The target was a pyridoxamine 5'-phosphate oxidase N-terminal domain-containing protein from Bacillales.

Target sequence: MTDKQALEKKIIAVLEDNPYCSFGTVEGNQPKVRYMALFHDGLQLHLATSRKTHKVEELQSNPHVFLLAGYDGKWGREVLSIEGTAAVTSDDSLREKVWSKELKRWFSGPDDPDYVILDITPQRIELTSPDMDVQVWER

Starting nanobody, numbered sequentially along the chain: QVQLQESGGGLVQAGGSLRLSCAASGSISILATITWYRQAPGKQREWVATMAPYGILFYASSVEGRFTLSRDNAKNTVYLQMNSLKPEDTAVYYCNLDFMVPDYWGQGTQVTVSS

Structure prediction before any mutation:
């Protein structure tokens, strides 16, 4: 196993333990952030949202994103800082994979025309350990 | 699920003050992001101020020092205190709440600043 593959496995383990993130987008030259539920398939990241939200409009203009996962207001945990790009998709396979009954609050089902996935491809991930050491993964 | 209602707009002379309210139909999580935007006729919507998760505050340079965000959790309301108002602050002001899956918008409140 390469050092990169070992780091990927460690990052995936942190993602499995941390089902939420701060999700950063850009509108013009203004950064925006909101808290969101975080899903993943390996290192590919997925967020559920509505096509009608302002964040989808932001991403159609600028696909560059930043995610912070693992931070809970205290030191002592592994933290992921993720730079990447997002595509807005209605792909049936992704919508089914991410779907859960909790999404019934906002959508009629996984085929709801407003239900979309933000499909996020990381380009750079920093894993910050509890002792503040940083390991860097790059695509 | 969440409904937002802006209020507190009106007509005011330059140099005056207004306090806008963004009232939510339920509790506003400390992790929610609340943003005020404004839009004048014929112009693009402009970012004004944001209350980011944990209540961290950001302001557009055009309003910094004059506008102040605050919240009252008992009333499920975020406020935009607008002091030293200028004619260029004239716009419809909208609040946006973004948390978890969708976002929510109010219908807006008109602010008119006369010279």

All structures and binding outcomes described here were computational predictions, and none was confirmed by experiment.

The first step was Thr33Leu in CDR1 of the binder, where threonine hydrogen-bonded to the backbone of target Val33 and lay against Val33 and Arg34. Predicted binding went down, and the starting design remained the parent sequence, the best so far and the basis for the next step. Leucine touched the same target residues and also Lys32, but could not form the hydrogen bond, a loss that probably outweighed the contacts gained here and elsewhere.

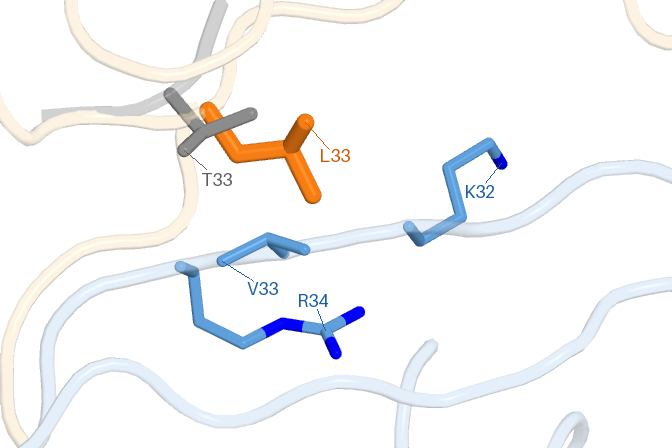
Binder replacement Thr33Leu, with the old side chain in gray, the new one in orange and target Lys32, Val33 and Arg34 in blue. Each close-up shows one of several predicted models, with close polar atoms joined by dashes; the description keeps to bonds found in a majority of the models.

The second step combined Thr50Ser in CDR2 with Pro102Gln in CDR3. The threonine had no consistent target contact, while the proline rested on target Trp106. For this variant the predicted affinity improved, and it became the parent sequence. Serine grazed target Lys32, and glutamine stayed on Trp106. Binder Val101 gained a main-chain hydrogen bond with target Ser50, and binder Met100 took over its bond to target Lys55. Removing proline may have let CDR3 settle more favorably, although neither replacement was tested alone.

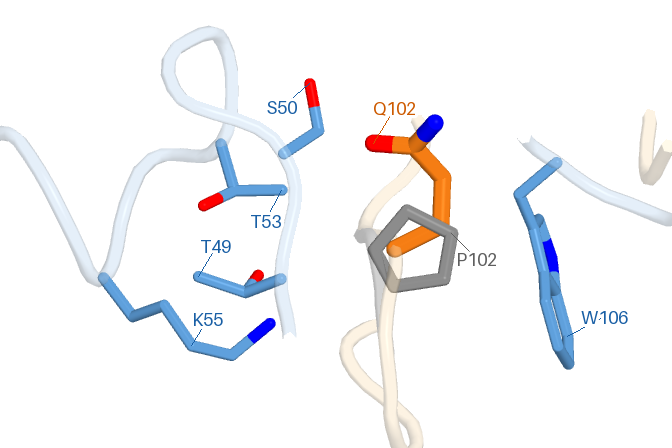
Pro102Gln with target Thr49, Ser50, Thr53, Lys55 and Trp106.

Next, Thr33Ser was paired with Asp103Glu in CDR3. The threonine bonded to the backbone of target Val33, and the aspartate lay against target Thr53 while bonding to the backbone of His54. The modelled hold on the target loosened greatly. Both new residues kept those bonds, but binder Tyr37 lost its hydrogen bonds to target Glu27 and His54, and binder Met100 its bond to target Lys55. The longer glutamate may have displaced its neighbors, though serine could have contributed.

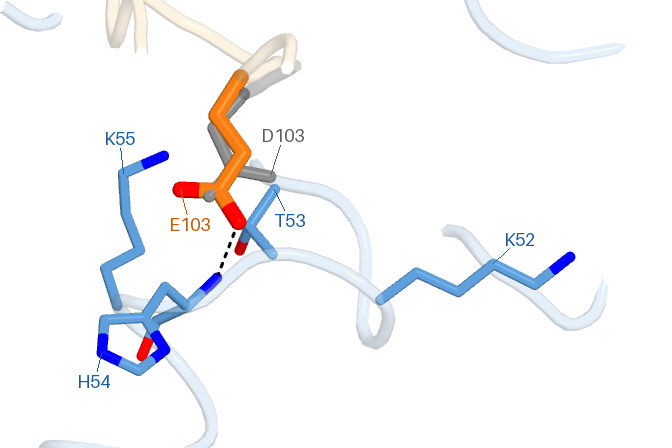
Asp103Glu beside target Lys52, Thr53, His54 and Lys55.

The fourth step replaced two CDR3 aspartates, through Asp98Tyr and Asp103Gln. Binder Asp98 formed salt bridges with target Arg34 and Lys55, and Asp103 met target Thr53 and His54. Computed binding came out far weaker than for the parent sequence. The variant could not be placed reliably, so its contacts were unknown. Removing two negative charges that faced a basic part of the target was a plausible cause.

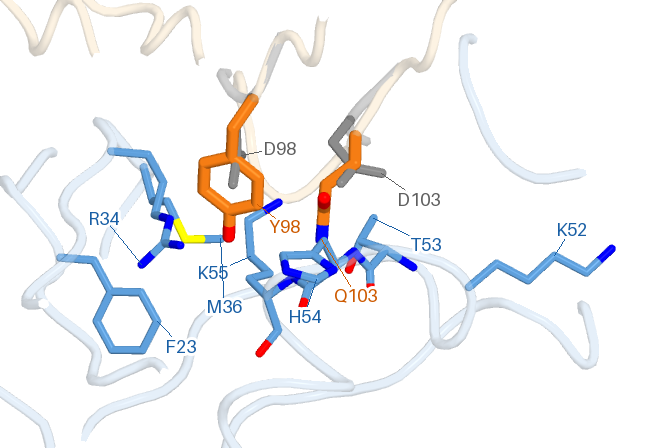
Asp98Tyr and Asp103Gln overlaid on the parent pose, with target residues including Arg34, Thr53, His54 and Lys55.

Phe99Asn and Tyr104Val followed, both in CDR3, where the phenylalanine lay against target Tyr35 and the tyrosine only brushed target Trp106. When these were applied, contact with the target was predicted to weaken sharply. No dependable binding geometry emerged. Asparagine would be a poor substitute in a contact between aromatic rings, but its effect could not be separated from that of the valine.

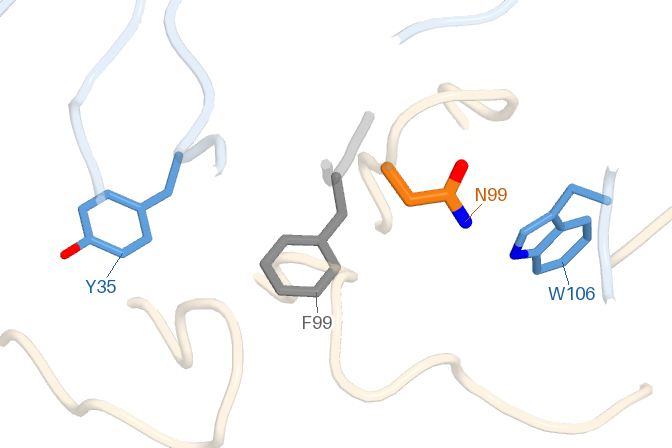
Phe99Asn with target Tyr35 and Trp106.

The sixth step was Ser50Tyr, at the CDR2 serine that grazed target Lys32. Predicted binding went up, and the variant, still carrying Gln102, became the parent sequence. Tyrosine lay against target Lys32 and hydrogen-bonded to the backbone of Pro31. Binder Thr35 and Trp47 also gained contacts with that lysine, and binder Pro53 with target Arg34. The ring probably spanned a gap that serine could not, offering a flat surface to the lysine's hydrocarbon chain while bringing a hydroxyl to the target backbone.

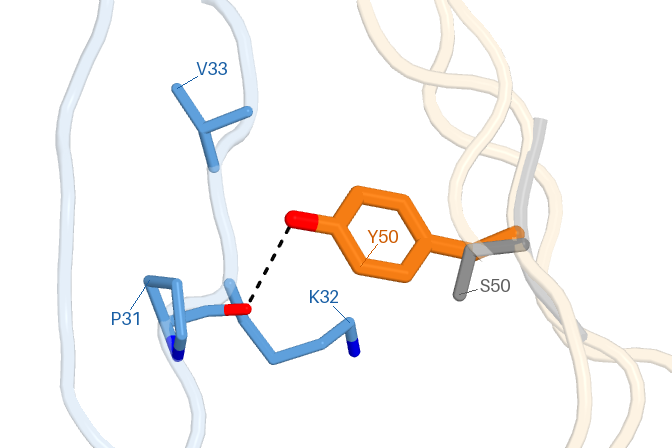
Ser50Tyr with target Pro31, Lys32 and Val33.

Ala52Leu then enlarged a CDR2 residue that made only marginal contact with target Val33. For this variant the predicted affinity declined. Leucine did pack against the valine, but binder Trp47 lost its contact with target Lys32, as did binder Pro53 with target Arg34. The added bulk seemed to be accommodated at the expense of the surrounding fit.

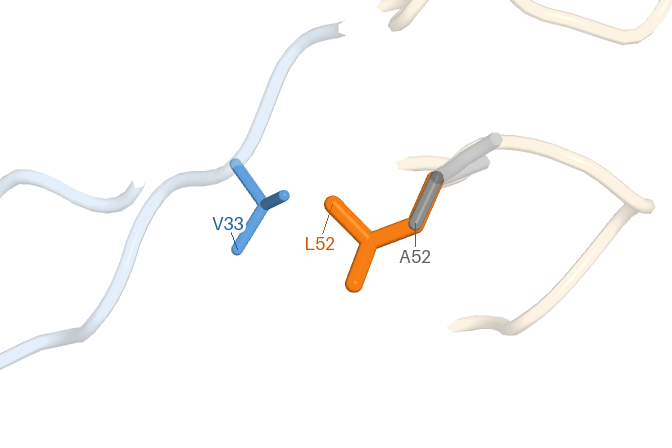
Ala52Leu beside target Val33.

The eighth step, Asp98Glu, lengthened the binder side chain that bridged target Arg34 and Lys55. The modelled hold on the target loosened. Glutamate preserved both salt bridges, but the adjacent binder Phe99 came away from target Tyr35. Charge alone was apparently insufficient, and the extra methylene may have shifted the loop as the carboxylate found its partners.

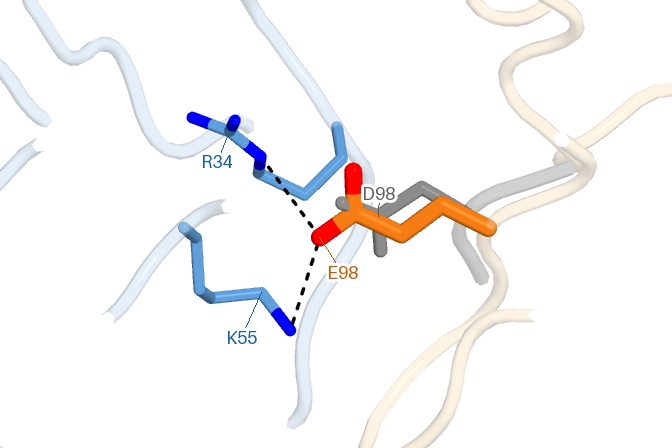
Asp98Glu with target Arg34 and Lys55.

Thr35Asp placed a charge in CDR1, where threonine both touched and hydrogen-bonded to target Lys32. Computed binding came out about equal to that of the parent sequence, which was retained. Aspartate formed a salt bridge with the lysine, while binder Trp47 lost its contact with it. The lost packing and the cost of desolvating a charge may have cancelled the benefit of the ion pair.

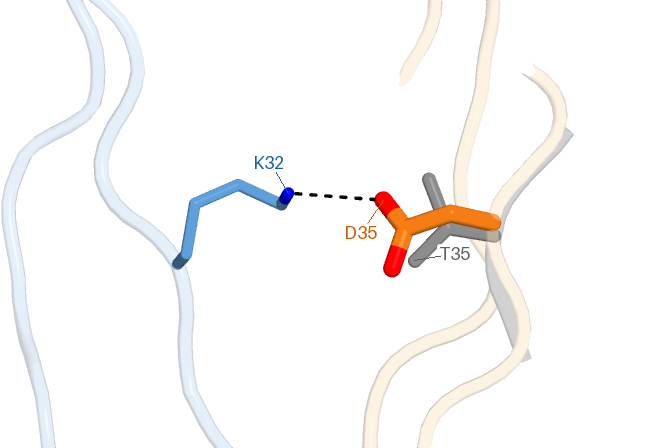
Thr35Asp beside target Lys32.

The tenth step made Asp103Gln alone, at the binder residue that met target Thr53 and the backbone of His54. With it, contact with the target was expected to weaken greatly. Glutamine kept those interactions and added a bond to the backbone of target Lys52. However, binder framework residues Tyr37 and Arg45 lost their hydrogen bonds to target His54, and Arg45 its salt bridge with target Glu57. A short carboxylate suits the exposed backbone at the start of a helix, and here it may also have kept that helix close to the framework.

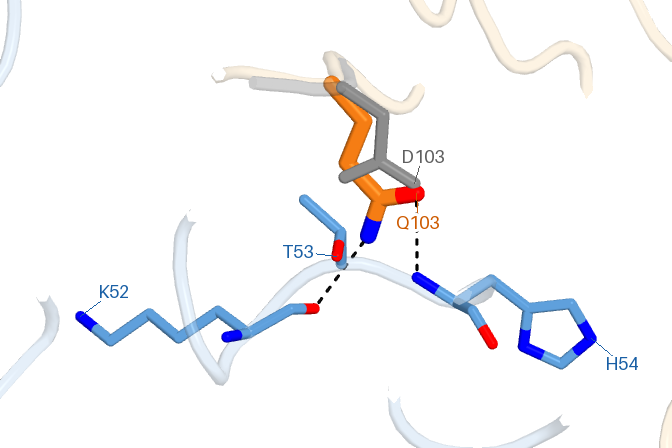
Asp103Gln with target Lys52, Thr53 and His54.

Asp98Thr next put a small, neutral residue in place of the binder's partner for target Arg34 and Lys55. Predicted binding went down steeply, and the position of the binder became uncertain. Threonine cannot form salt bridges, so the contrast with the milder loss for glutamate suggested that charge mattered most at this position, with length a further constraint.

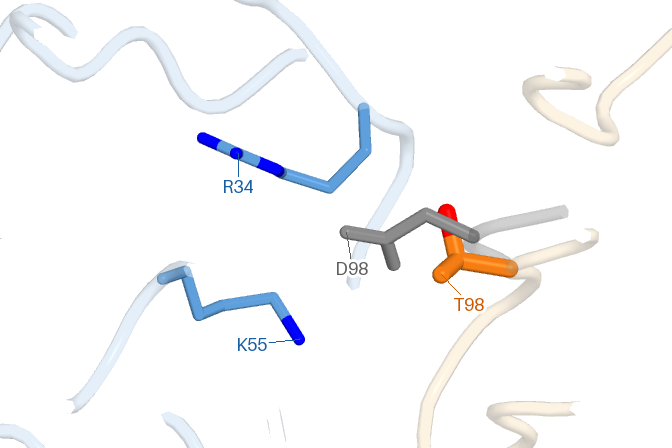
Asp98Thr with target Arg34 and Lys55.

The twelfth step joined Leu31Val in CDR1 with Asp103Ser. The leucine rested on target Tyr35, and the aspartate engaged target Thr53 and His54. For this variant the predicted affinity declined severely, and no trustworthy arrangement of the complex was obtained. Both side chains became shorter and one lost its charge, so either replacement could have been responsible.

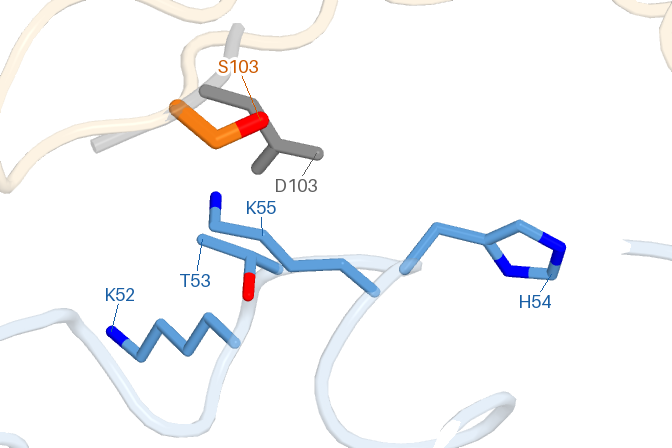
Asp103Ser beside target Lys52, Thr53, His54 and Lys55.

Thr33Ile revisited the binder threonine that bonded to the backbone of target Val33 and touched Val33 and Arg34. The modelled hold on the target loosened markedly. Isoleucine retained only the Arg34 contact. Binder Tyr50 switched its hydrogen bond from target Pro31 to Val33, and binder Arg45 and Trp47 lost contacts with target His54 and Lys32, respectively. Since isoleucine is branched like threonine, this result and that for leucine pointed to the hydroxyl as the important feature.

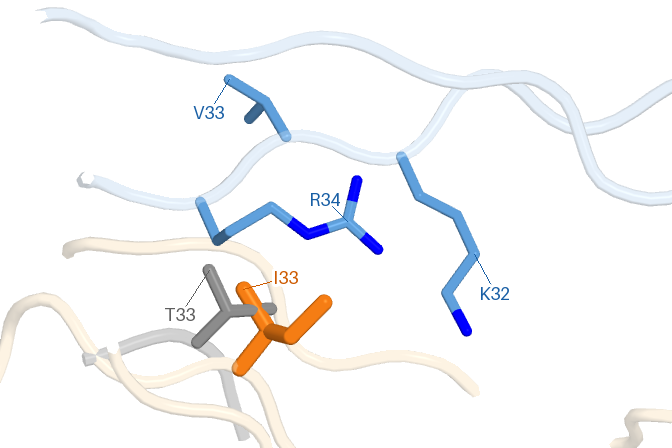
Thr33Ile with target Lys32, Val33 and Arg34.

The fourteenth step combined Ala52Gly with Asp98Met. The alanine scarcely reached target Val33, whereas the aspartate paired with target Arg34 and Lys55. Computed binding came out much weaker than for the parent sequence, with a placement too uncertain for contacts to be assigned. Loss of the salt bridges would agree with Asp98Thr, although added flexibility from glycine could not be excluded.

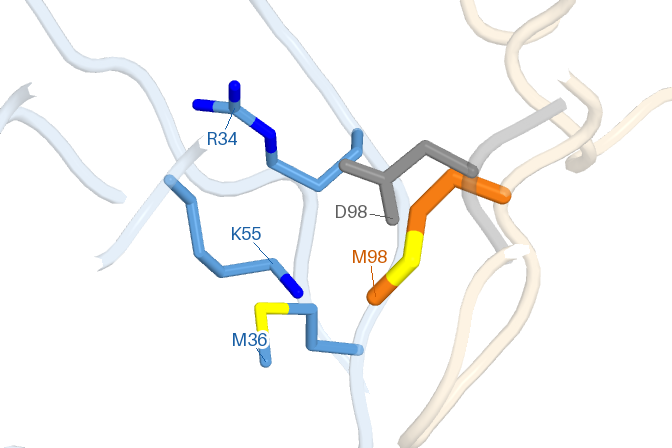
Asp98Met with target Arg34, Met36 and Lys55.

Pro53Phe introduced an aromatic ring into CDR2, where proline lay against target Val33 and Arg34. When it was applied, association with the target was predicted to weaken. Phenylalanine kept both contacts and also reached target Ser22, so the contacts did not explain the result. Proline may have helped by restraining the loop.

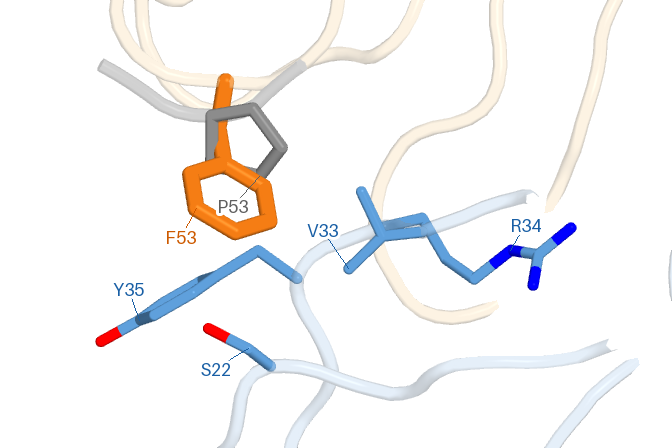
Pro53Phe among target Ser22, Val33, Arg34 and Tyr35.

In the sixteenth step, Thr35Tyr and Asp103His altered the binder residues that hydrogen-bonded to target Lys32 and to the backbone of target His54, respectively. Predicted binding fell a long way, and the model gave no reliable orientation. Tyrosine may have crowded the space around the lysine, and histidine lacked the aspartate's negative charge, but their separate effects were unresolved.

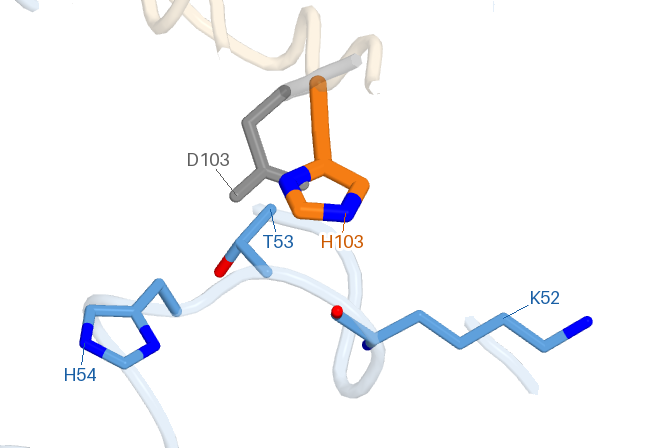
Asp103His with target Lys52, Thr53 and His54.

Tyr50Thr was then made together with Asp103Glu. The tyrosine engaged target Pro31 and Lys32, and the aspartate target Thr53 and His54. For this variant the predicted affinity declined sharply. Threonine made no lasting contact, and binder Thr35 lost its bond to target Lys32. Glutamate gained a salt bridge with target Lys55, yet binder Tyr37 again lost its bonds to target Glu27 and His54, as in the third step. Both replacements probably contributed, though neither was isolated.

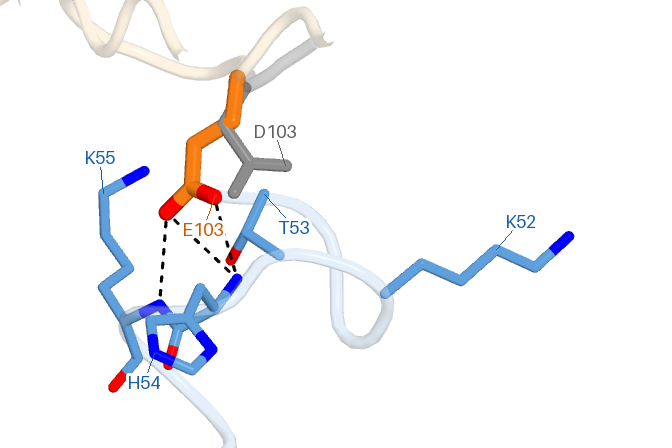
Asp103Glu shown with target Lys52, Thr53, His54 and Lys55.

The best design overall was the parent sequence established in the sixth step, which differed from the start by Thr50Tyr and Pro102Gln. It was predicted to bind better than the starting nanobody, with moderate confidence in the modelled interface.

Final sequence: QVQLQESGGGLVQAGGSLRLSCAASGSISILATITWYRQAPGKQREWVAYMAPYGILFYASSVEGRFTLSRDNAKNTVYLQMNSLKPEDTAVYYCNLDFMVQDYWGQGTQVTVSS

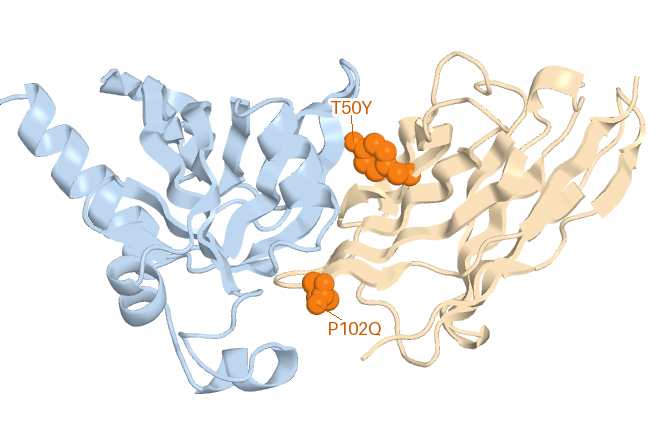
The final complex, with the target in pale blue, the binder in pale orange and the side chains of Thr50Tyr and Pro102Gln as orange spheres.

Taken together, the predictions favored a binder with two short acidic side chains in CDR3: Asp98 to pair with target Arg34 and Lys55, and Asp103 to meet target Thr53 and the backbone of His54. Between them, hydrophobic Phe99, Met100 and Val101 covered a surface that included target Tyr35, Met36, Trp106 and Phe107, although none was varied alone. Gln102 was favored only as part of a pair. Along the target strand from Pro31 to Arg34, the preferred binder residues were a small hydroxyl-bearing one at 33, tyrosine at 50, alanine at 52 and proline at 53, while position 35 accepted threonine or aspartate. The predictions argued against neutralizing or lengthening either CDR3 aspartate, placing a purely hydrophobic residue at 33, or adding bulk at 52 or 53. They also disfavored new local contacts that came at the cost of the bonds from framework Tyr37 and Arg45 to target Glu27, His54 and Glu57.